# Fitting a minibinder to a CO dehydrogenase flavoprotein domain

The binder covers a surface formed mostly by β-strands and their connecting loops, where exposed hydrophobic side chains lie among lysines and arginines. This surface belongs to the target, a CO dehydrogenase flavoprotein C-terminal domain-containing protein from an Acidimicrobiaceae bacterium.

Target sequence: MLTEVRVPKLPNAKWSFQKFNRRAQDWAIVGASIVCDDDHAGVGLVNMHSVPFRSEAVESALLSGASSEEAGDLAADGTEAPSDLNASKDYREHLARVLVRRGLQEAGI

Starting minibinder, 67 residues: SSDEAYEAAKALALFMQALEEAGIDIDDVFEGLDDDDENYLIFSGFTEEQAEKLKKKDGPFEIRIKQ

The predicted pose of the binder on its target:
């Protein structure tokens, strides 16, 4: 029996998913998903809020021509990251910035 | 539109989160990726047990089982 999972994509867009785990088999502390083309930008964060969080700040920066560093610096804007046994709020915010920057660089954006 | 780009980014993020909740190694999943389809990222190579765990997750991704 063959099983597939189909995840909707934006045709011809570049994409990336970045995550950070404390240990290889642990769930991600933060994850960042990026879909981008010349005229469109979609950026989502997981584990920075109780539900997937849309980073409109990063999206807007990308559409204005920001570098991966400039856009990544905005990754935590508007989030409500939890502070728990796995990571502090400040650490999660730092990870979001790093992961968005890396994701943009890896996708060639 | 950027709303469509975000919906695709959200779908990918929710899929990855579902994989983690099901105990499926994300790195192994990317080995089965087919990015040639115009409208979908297609991931394959799941066992029936893994597929059943993923079916229980809510998300804008499609699970297909073929014989």
């Amino acid at each position: 029996m063959l099983t597939e999972v189909r995840v909707p994509k934006l045709p011809n867009a570049k994409w990336s998913f970045q995550k950070f785990n404390r240990r290889a088999q642990d769930w991600a502390i933060v994850g960042a998903s990026i879909v981008c083309d010349d005229d469109h930008a979609g950026v989502g964060l997981v584990n920075m809020h109780s539900v997937p969080f849309r980073s409109e700040a990063v999206e807007s920066a990308l559409l204005s021509g920001a570098s991966s560093e400039e856009a990544g610096d905005l990754a935590a804007d508007g989030t409500e990251a939890p502070s728990d046994l796995n990571a502090s709020k400040d650490y999660r915010e730092h990870l979001a910035r790093v992961l968005v920057r890396r994701g943009l660089q890896e996708a060639g954006i | 539109s950027s709303d469509e780009a975000y919906e695709a980014a959200k779908a990918l993020a929710l899929f990855m989160q579902a994989l983690e909740e099901a105990g499926i190694d994300i790195d192994d999943v990317f080995e089965g990726l087919d990015d040639d389809d115009e409208n979908y990222l297609i991931f394959s190579g799941f066992t029936e047990e893994q597929a059943e765990k993923l079916k229980k997750k809510d998300g804008p991704f499609e699970i297909r089982i073929k014989q």

The binder lays its first helix across the target's sheet, and its two strands pair with the target's N-terminal strand. All structures and effects on binding here are computed, not measured. Each variant carries a mutation in the binder and is compared with the current lead, initially the starting design.

## 1. L41M

Q: Is L41M, in the binder's first strand, deleterious to binding?

A: No, it is predicted to be neutral. Methionine, also hydrophobic, keeps leucine's backbone hydrogen bonding to target V7 and its packing against K9 and W15. Binder L12 loses touch with W15. The lead is unchanged.

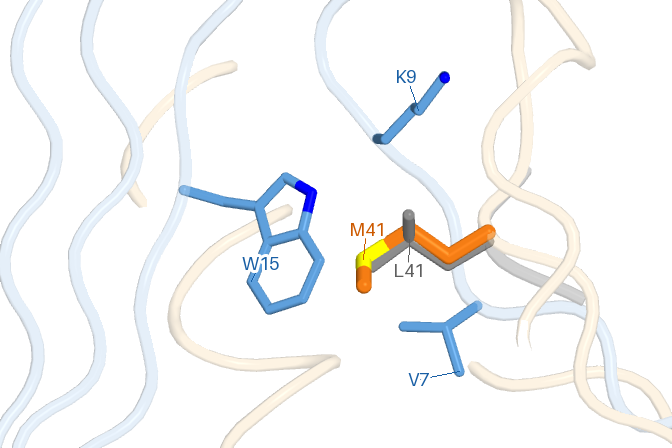
L41M beside target V7, K9 and W15, with the old side chain gray, the new one orange and target residues blue. These views use one predicted model apiece and draw its polar contacts as dashes; the text goes by what most predictions agree on, which may be fewer bonds.

## 2. E48K

Q: How does predicted affinity change with E48K, in the third helix?

A: It holds steady. Glutamate only grazes target M1, whereas lysine rests against it. This contact at the target's tip seems to add little, and E48 stays.

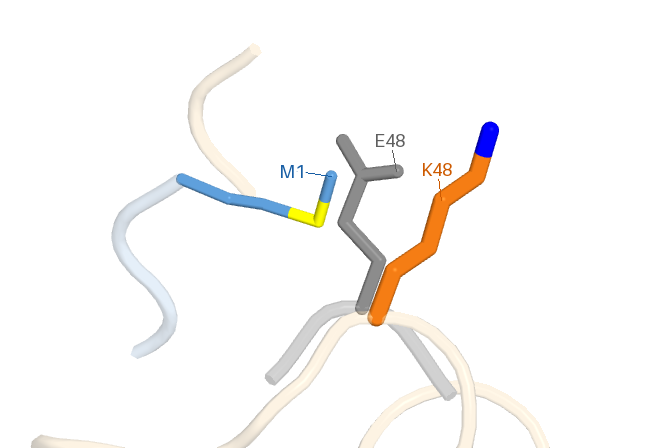
E48K with target M1.

## 3. D36E

Q: Does the loop mutation D36E impair binding?

A: No; predicted binding is left intact. Aspartate has no lasting contact with the target, and the longer glutamate merely brushes target K9. The mutation is not kept.

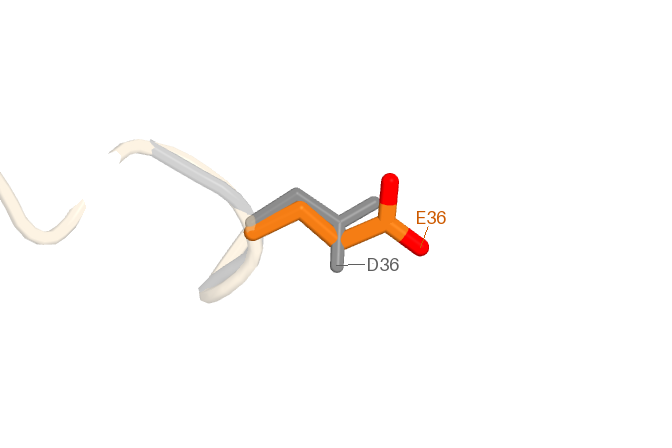
D36E, with no target residue near enough to draw.

## 4. K66R

Q: Is K66R, in the second strand, affinity-enhancing, affinity-reducing or affinity-neutral?

A: Affinity-neutral, by prediction. Both residues pair with the backbone of target L2. Lysine sits near the like-charged target R6, while arginine leans on target E4 and forms a salt bridge with it. Despite the tidier charge pairing, the lead stands.

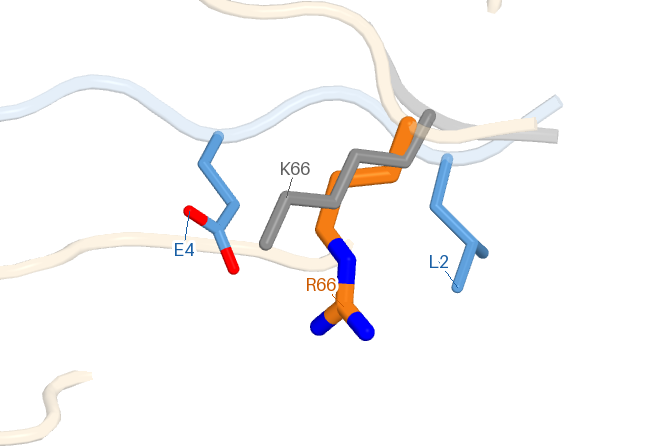
K66R with target L2 and E4.

## 5. Y6H

Q: Which way does predicted affinity move with Y6H, in the first helix?

A: It stays put. Tyrosine covers target V43, G44 and R54; the smaller histidine retains only R54. Binder S2 loses its hydrogen bond to R54, while binder A9 and L12 reach target G42 and S33, perhaps in compensation. Y6 stays.

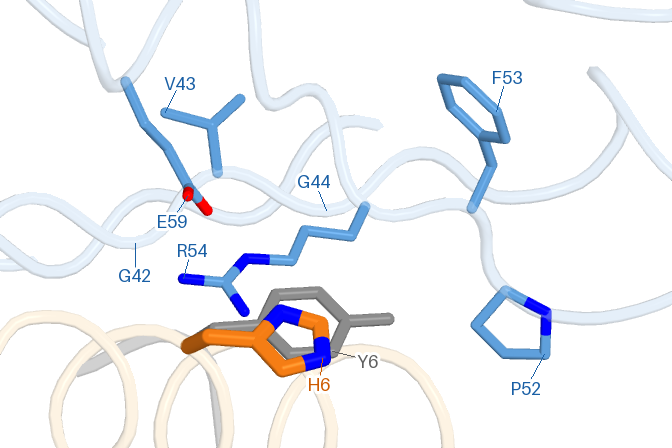
Y6H with target residues including V43, G44 and R54.

## 6. S2Y

Q: Is S2Y, in the N-terminal loop, deleterious to binding?

A: No; it is predicted to be advantageous, and this variant becomes the current lead. Serine's hydrogen bonds to target A41 and R54 disappear, and tyrosine only skims target H40 and R54. Binder A5, A9 and L12 gain contact with target V35, G42 and S33 respectively, while binder Y6 leaves G44.

The helix may be seated better, but Y6H brings the same A9 and L12 contacts without benefit, so the explanation is incomplete.

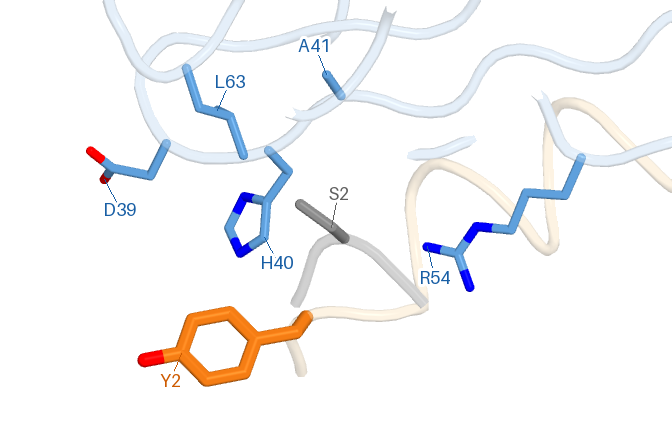
S2Y with target residues including H40, A41 and R54.

## 7. L41Y

Q: What happens to predicted affinity with L41Y?

A: It holds steady. Tyrosine keeps leucine's contacts and adds packing against target V7 and P8, and binder M16 reaches target V46. However, binder L12 loses target W15, F17 and S33, so the ring may simply trade one set of contacts for another. L41 stays.

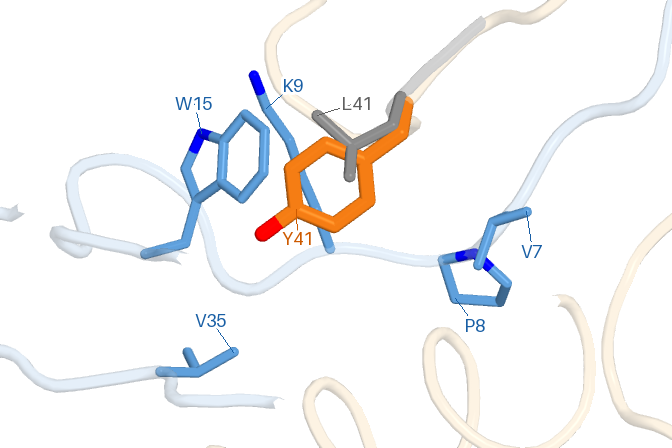
L41Y with target V7, P8, K9, W15 and V35.

## 8. E4D

Q: Does E4D, early in the binder's first helix, impair binding?

A: No; predicted binding is intact. Glutamate lies against target L10, which the shorter aspartate hardly reaches. That contact appears dispensable, and the lead is unchanged.

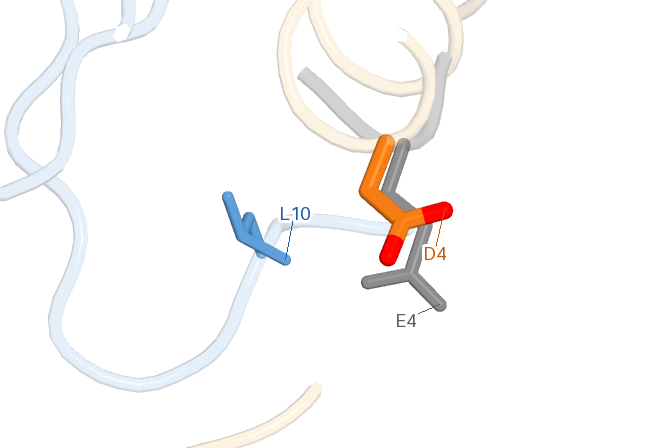
Binder E4D with target L10.

## 9. N39Y

Q: Does N39Y, just before the first strand, enhance affinity, reduce it or neither?

A: Neither, by prediction. Backbone hydrogen bonding to target K9 survives, the new ring meets target P11, and binder K66 settles against target E4. Aromatic rings often suit proline, but this one earns no place in the lead.

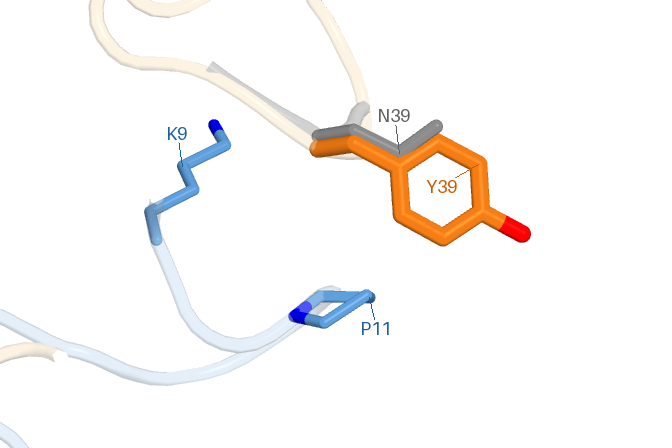
N39Y with target K9 and P11.

## 10. F15K

Q: In which direction does predicted affinity move with F15K, midway along the first helix?

A: Downward. Phenylalanine sits against target V5 and V7. Lysine keeps V7 and hydrogen bonds to the backbone of target R6, but loses V5. Binder A5, A8 and Q17 also lose contacts, although binder Y2 gains some.

A charged group in place of a ring probably suits this hydrophobic patch poorly, even with a hydrogen bond to offset it. F15 stays.

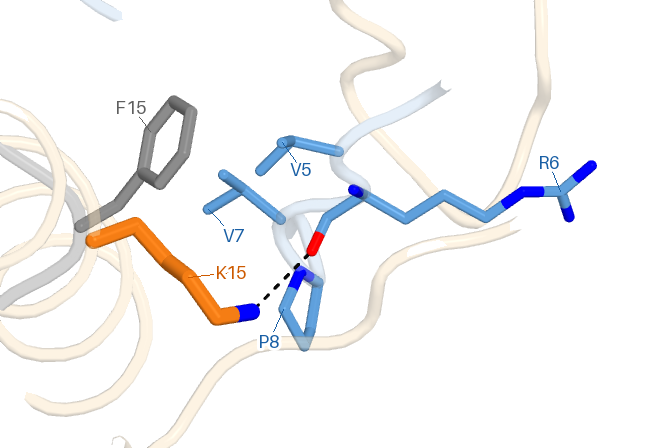
F15K with target V5, R6, V7 and P8.

## 11. A8L

Q: Is A8L, in the first helix, deleterious to binding?

A: Yes, it is predicted to be deleterious. Alanine fits against target K9 and V35. Leucine loses V35 and lies along target P8, K9 and L10 instead, while binder E20 gains packing against target A28. The larger side chain probably cannot use the small space beside V35. A8 stays.

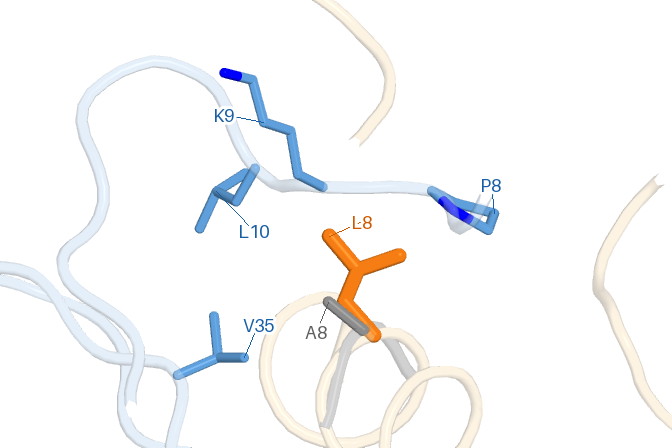
A8L with target P8, K9, L10 and V35.

## 12. S44T

Q: How does predicted affinity respond to S44T, just after the first strand?

A: It holds steady. Serine brushes target T3, and threonine brushes both T3 and target E4. The extra methyl group finds little to grip, and the lead stands.

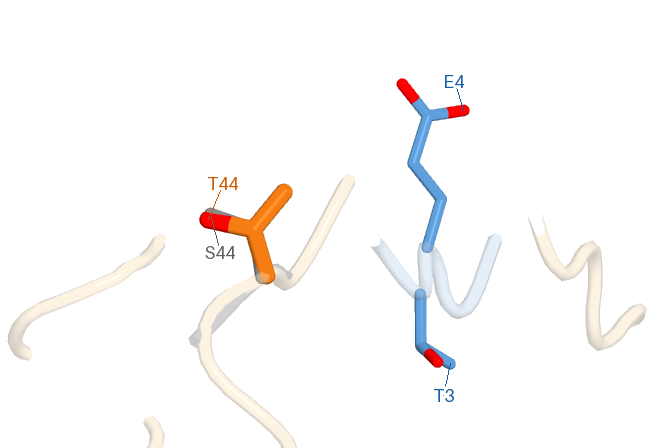
S44T with target T3 and E4.

## 13. Q67D

Q: Does Q67D, at the binder's C-terminus, impair binding?

A: No; predicted binding is left intact. Neither side chain engages the target steadily, and binder L12 loses target S33 at no evident cost. Q67 stays.

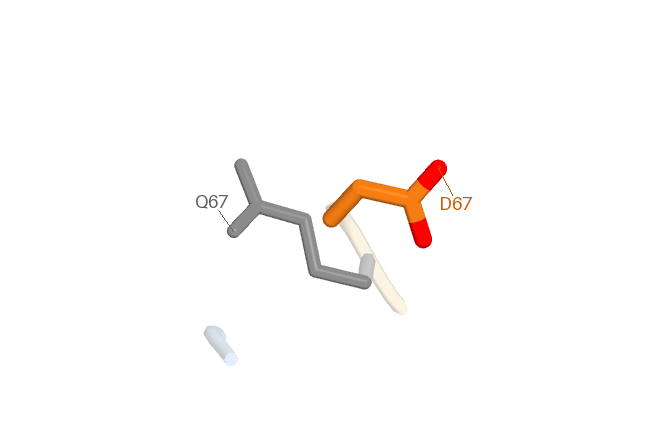
Q67D, with no target residue near enough to draw.

## 14. D3N

Q: Is D3N, in the N-terminal loop, affinity-enhancing, affinity-reducing or affinity-neutral?

A: Affinity-enhancing, by prediction, and the current lead now carries S2Y+D3N. Aspartate forms a salt bridge with target R54. Asparagine instead rests against R54 and hydrogen bonds to the backbone of target A41. Binder L12 and E48 lose touch with target S33 and M1.

Unlike a carboxylate, an amide can donate a hydrogen bond. Regaining a link to A41, lost with S2Y, may be worth more than the salt bridge.

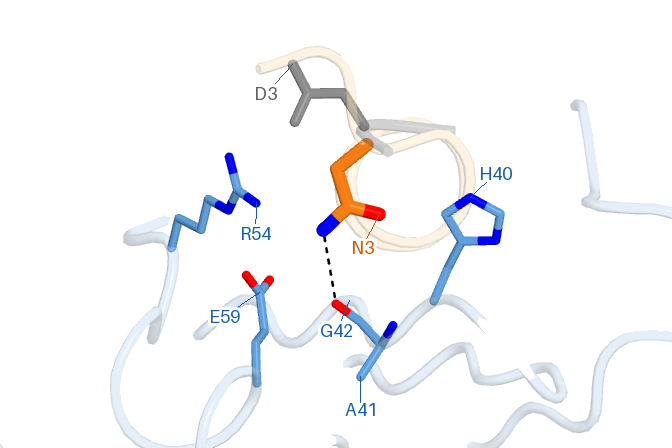
D3N with target H40, A41, G42, R54 and E59.

## 15. K66E

Q: Where does predicted affinity go with K66E?

A: Nowhere; it stays put. In the current lead, lysine pairs with the backbone of target L2 and forms a salt bridge with target E4. Glutamate gives these up, pairing with target M1 and touching T3, while binder F46, A51 and I63 gather around L2. The target's tip seems able to rearrange at little cost. K66 stays.

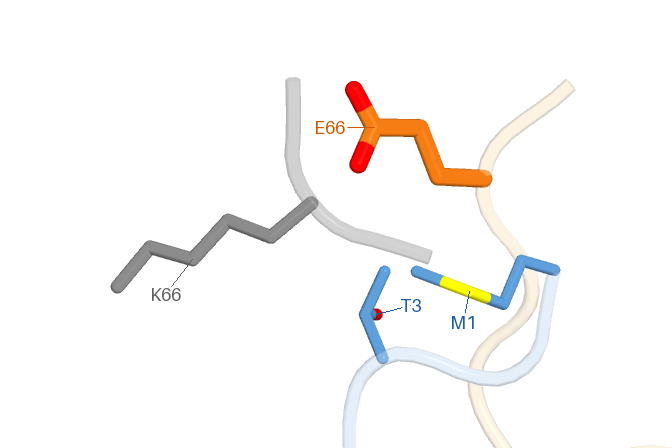
K66E with target M1 and T3, the old binder overlaid on the new pose.

## 16. L41M

Q: Is L41M deleterious to binding in the S2Y+D3N background?

A: No, it is again predicted to be neutral. Methionine preserves the contacts with target V7, K9 and W15. Binder L12 again loses W15, and binder E48 regains target M1. L41 stays.

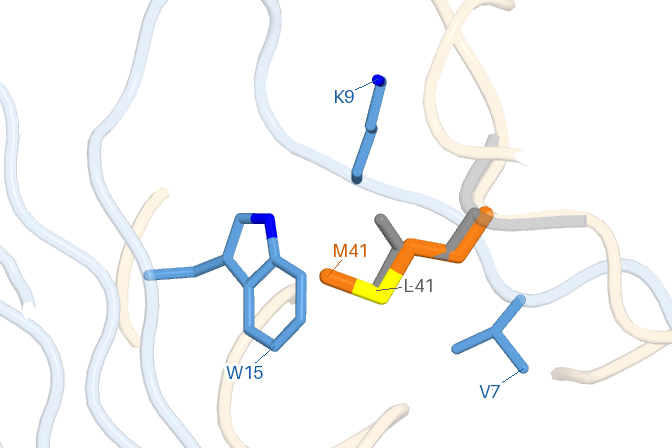
L41M with target V7, K9 and W15.

## 17. F46W

Q: What change in predicted affinity follows F46W, in the loop before the third helix?

A: It holds steady. Tryptophan keeps phenylalanine's contact with target V5 and adds L2. Binder R64 gains backbone pairing with target T3, but binder K66 loses its pairing with L2, and binder Q17 leaves target P52. Gains and losses may cancel, and F46 stays.

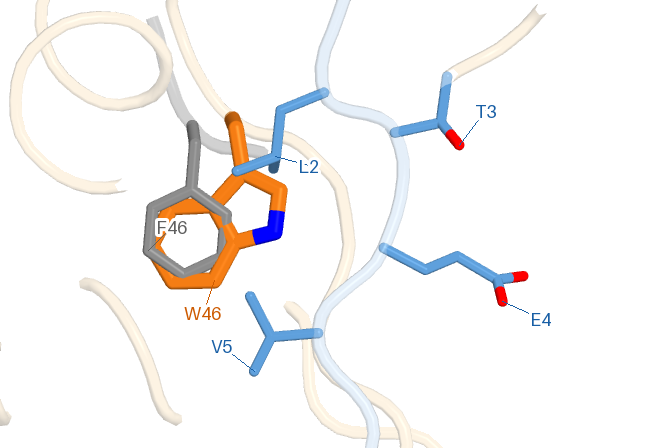
F46W with target L2, T3, E4 and V5.

## What this target wants from a binder

The best design is S2Y+D3N. Its predicted binding is far better than that of the starting design, and its interface is modelled with confidence.

Final sequence: SYNEAYEAAKALALFMQALEEAGIDIDDVFEGLDDDDENYLIFSGFTEEQAEKLKKKDGPFEIRIKQ

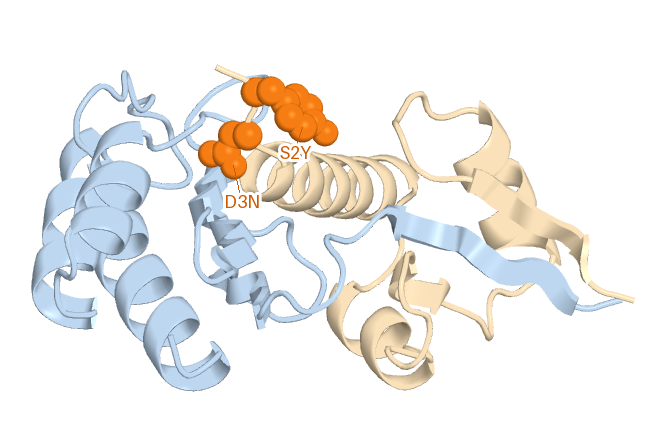
The final complex, with the target pale blue, the binder pale orange and the side chains that differ from the start as orange spheres.

The modelled interface rests on backbone pairing: binder N39, L41, F43, E62, R64 and K66 hydrogen bond along the target from L2 to K9. Binder F15, F43, F46 and F61 cover target V5 and V7, while binder L12, F30, L33 and L41 surround target W15. Binder D27 and D35 form salt bridges with target K19 and K9. Many of these positions are never mutated, so their importance is inferred from the structure.

The predictions favor a hydrophobic ring at binder position 15 and a small side chain at position 8, facing target V35. Near target A41 and R54, they favor tyrosine over serine at binder position 2 and, alongside it, a neutral amide over an acid at position 3. Position 41 accepts leucine, methionine or tyrosine, position 46 either aromatic tried, and position 66 either charge.

Extra contacts at the rim, such as those with target M1 or P11, bring no predicted gain. The changes to avoid, by these predictions, are a lysine on the valine patch at position 15 and added bulk at position 8.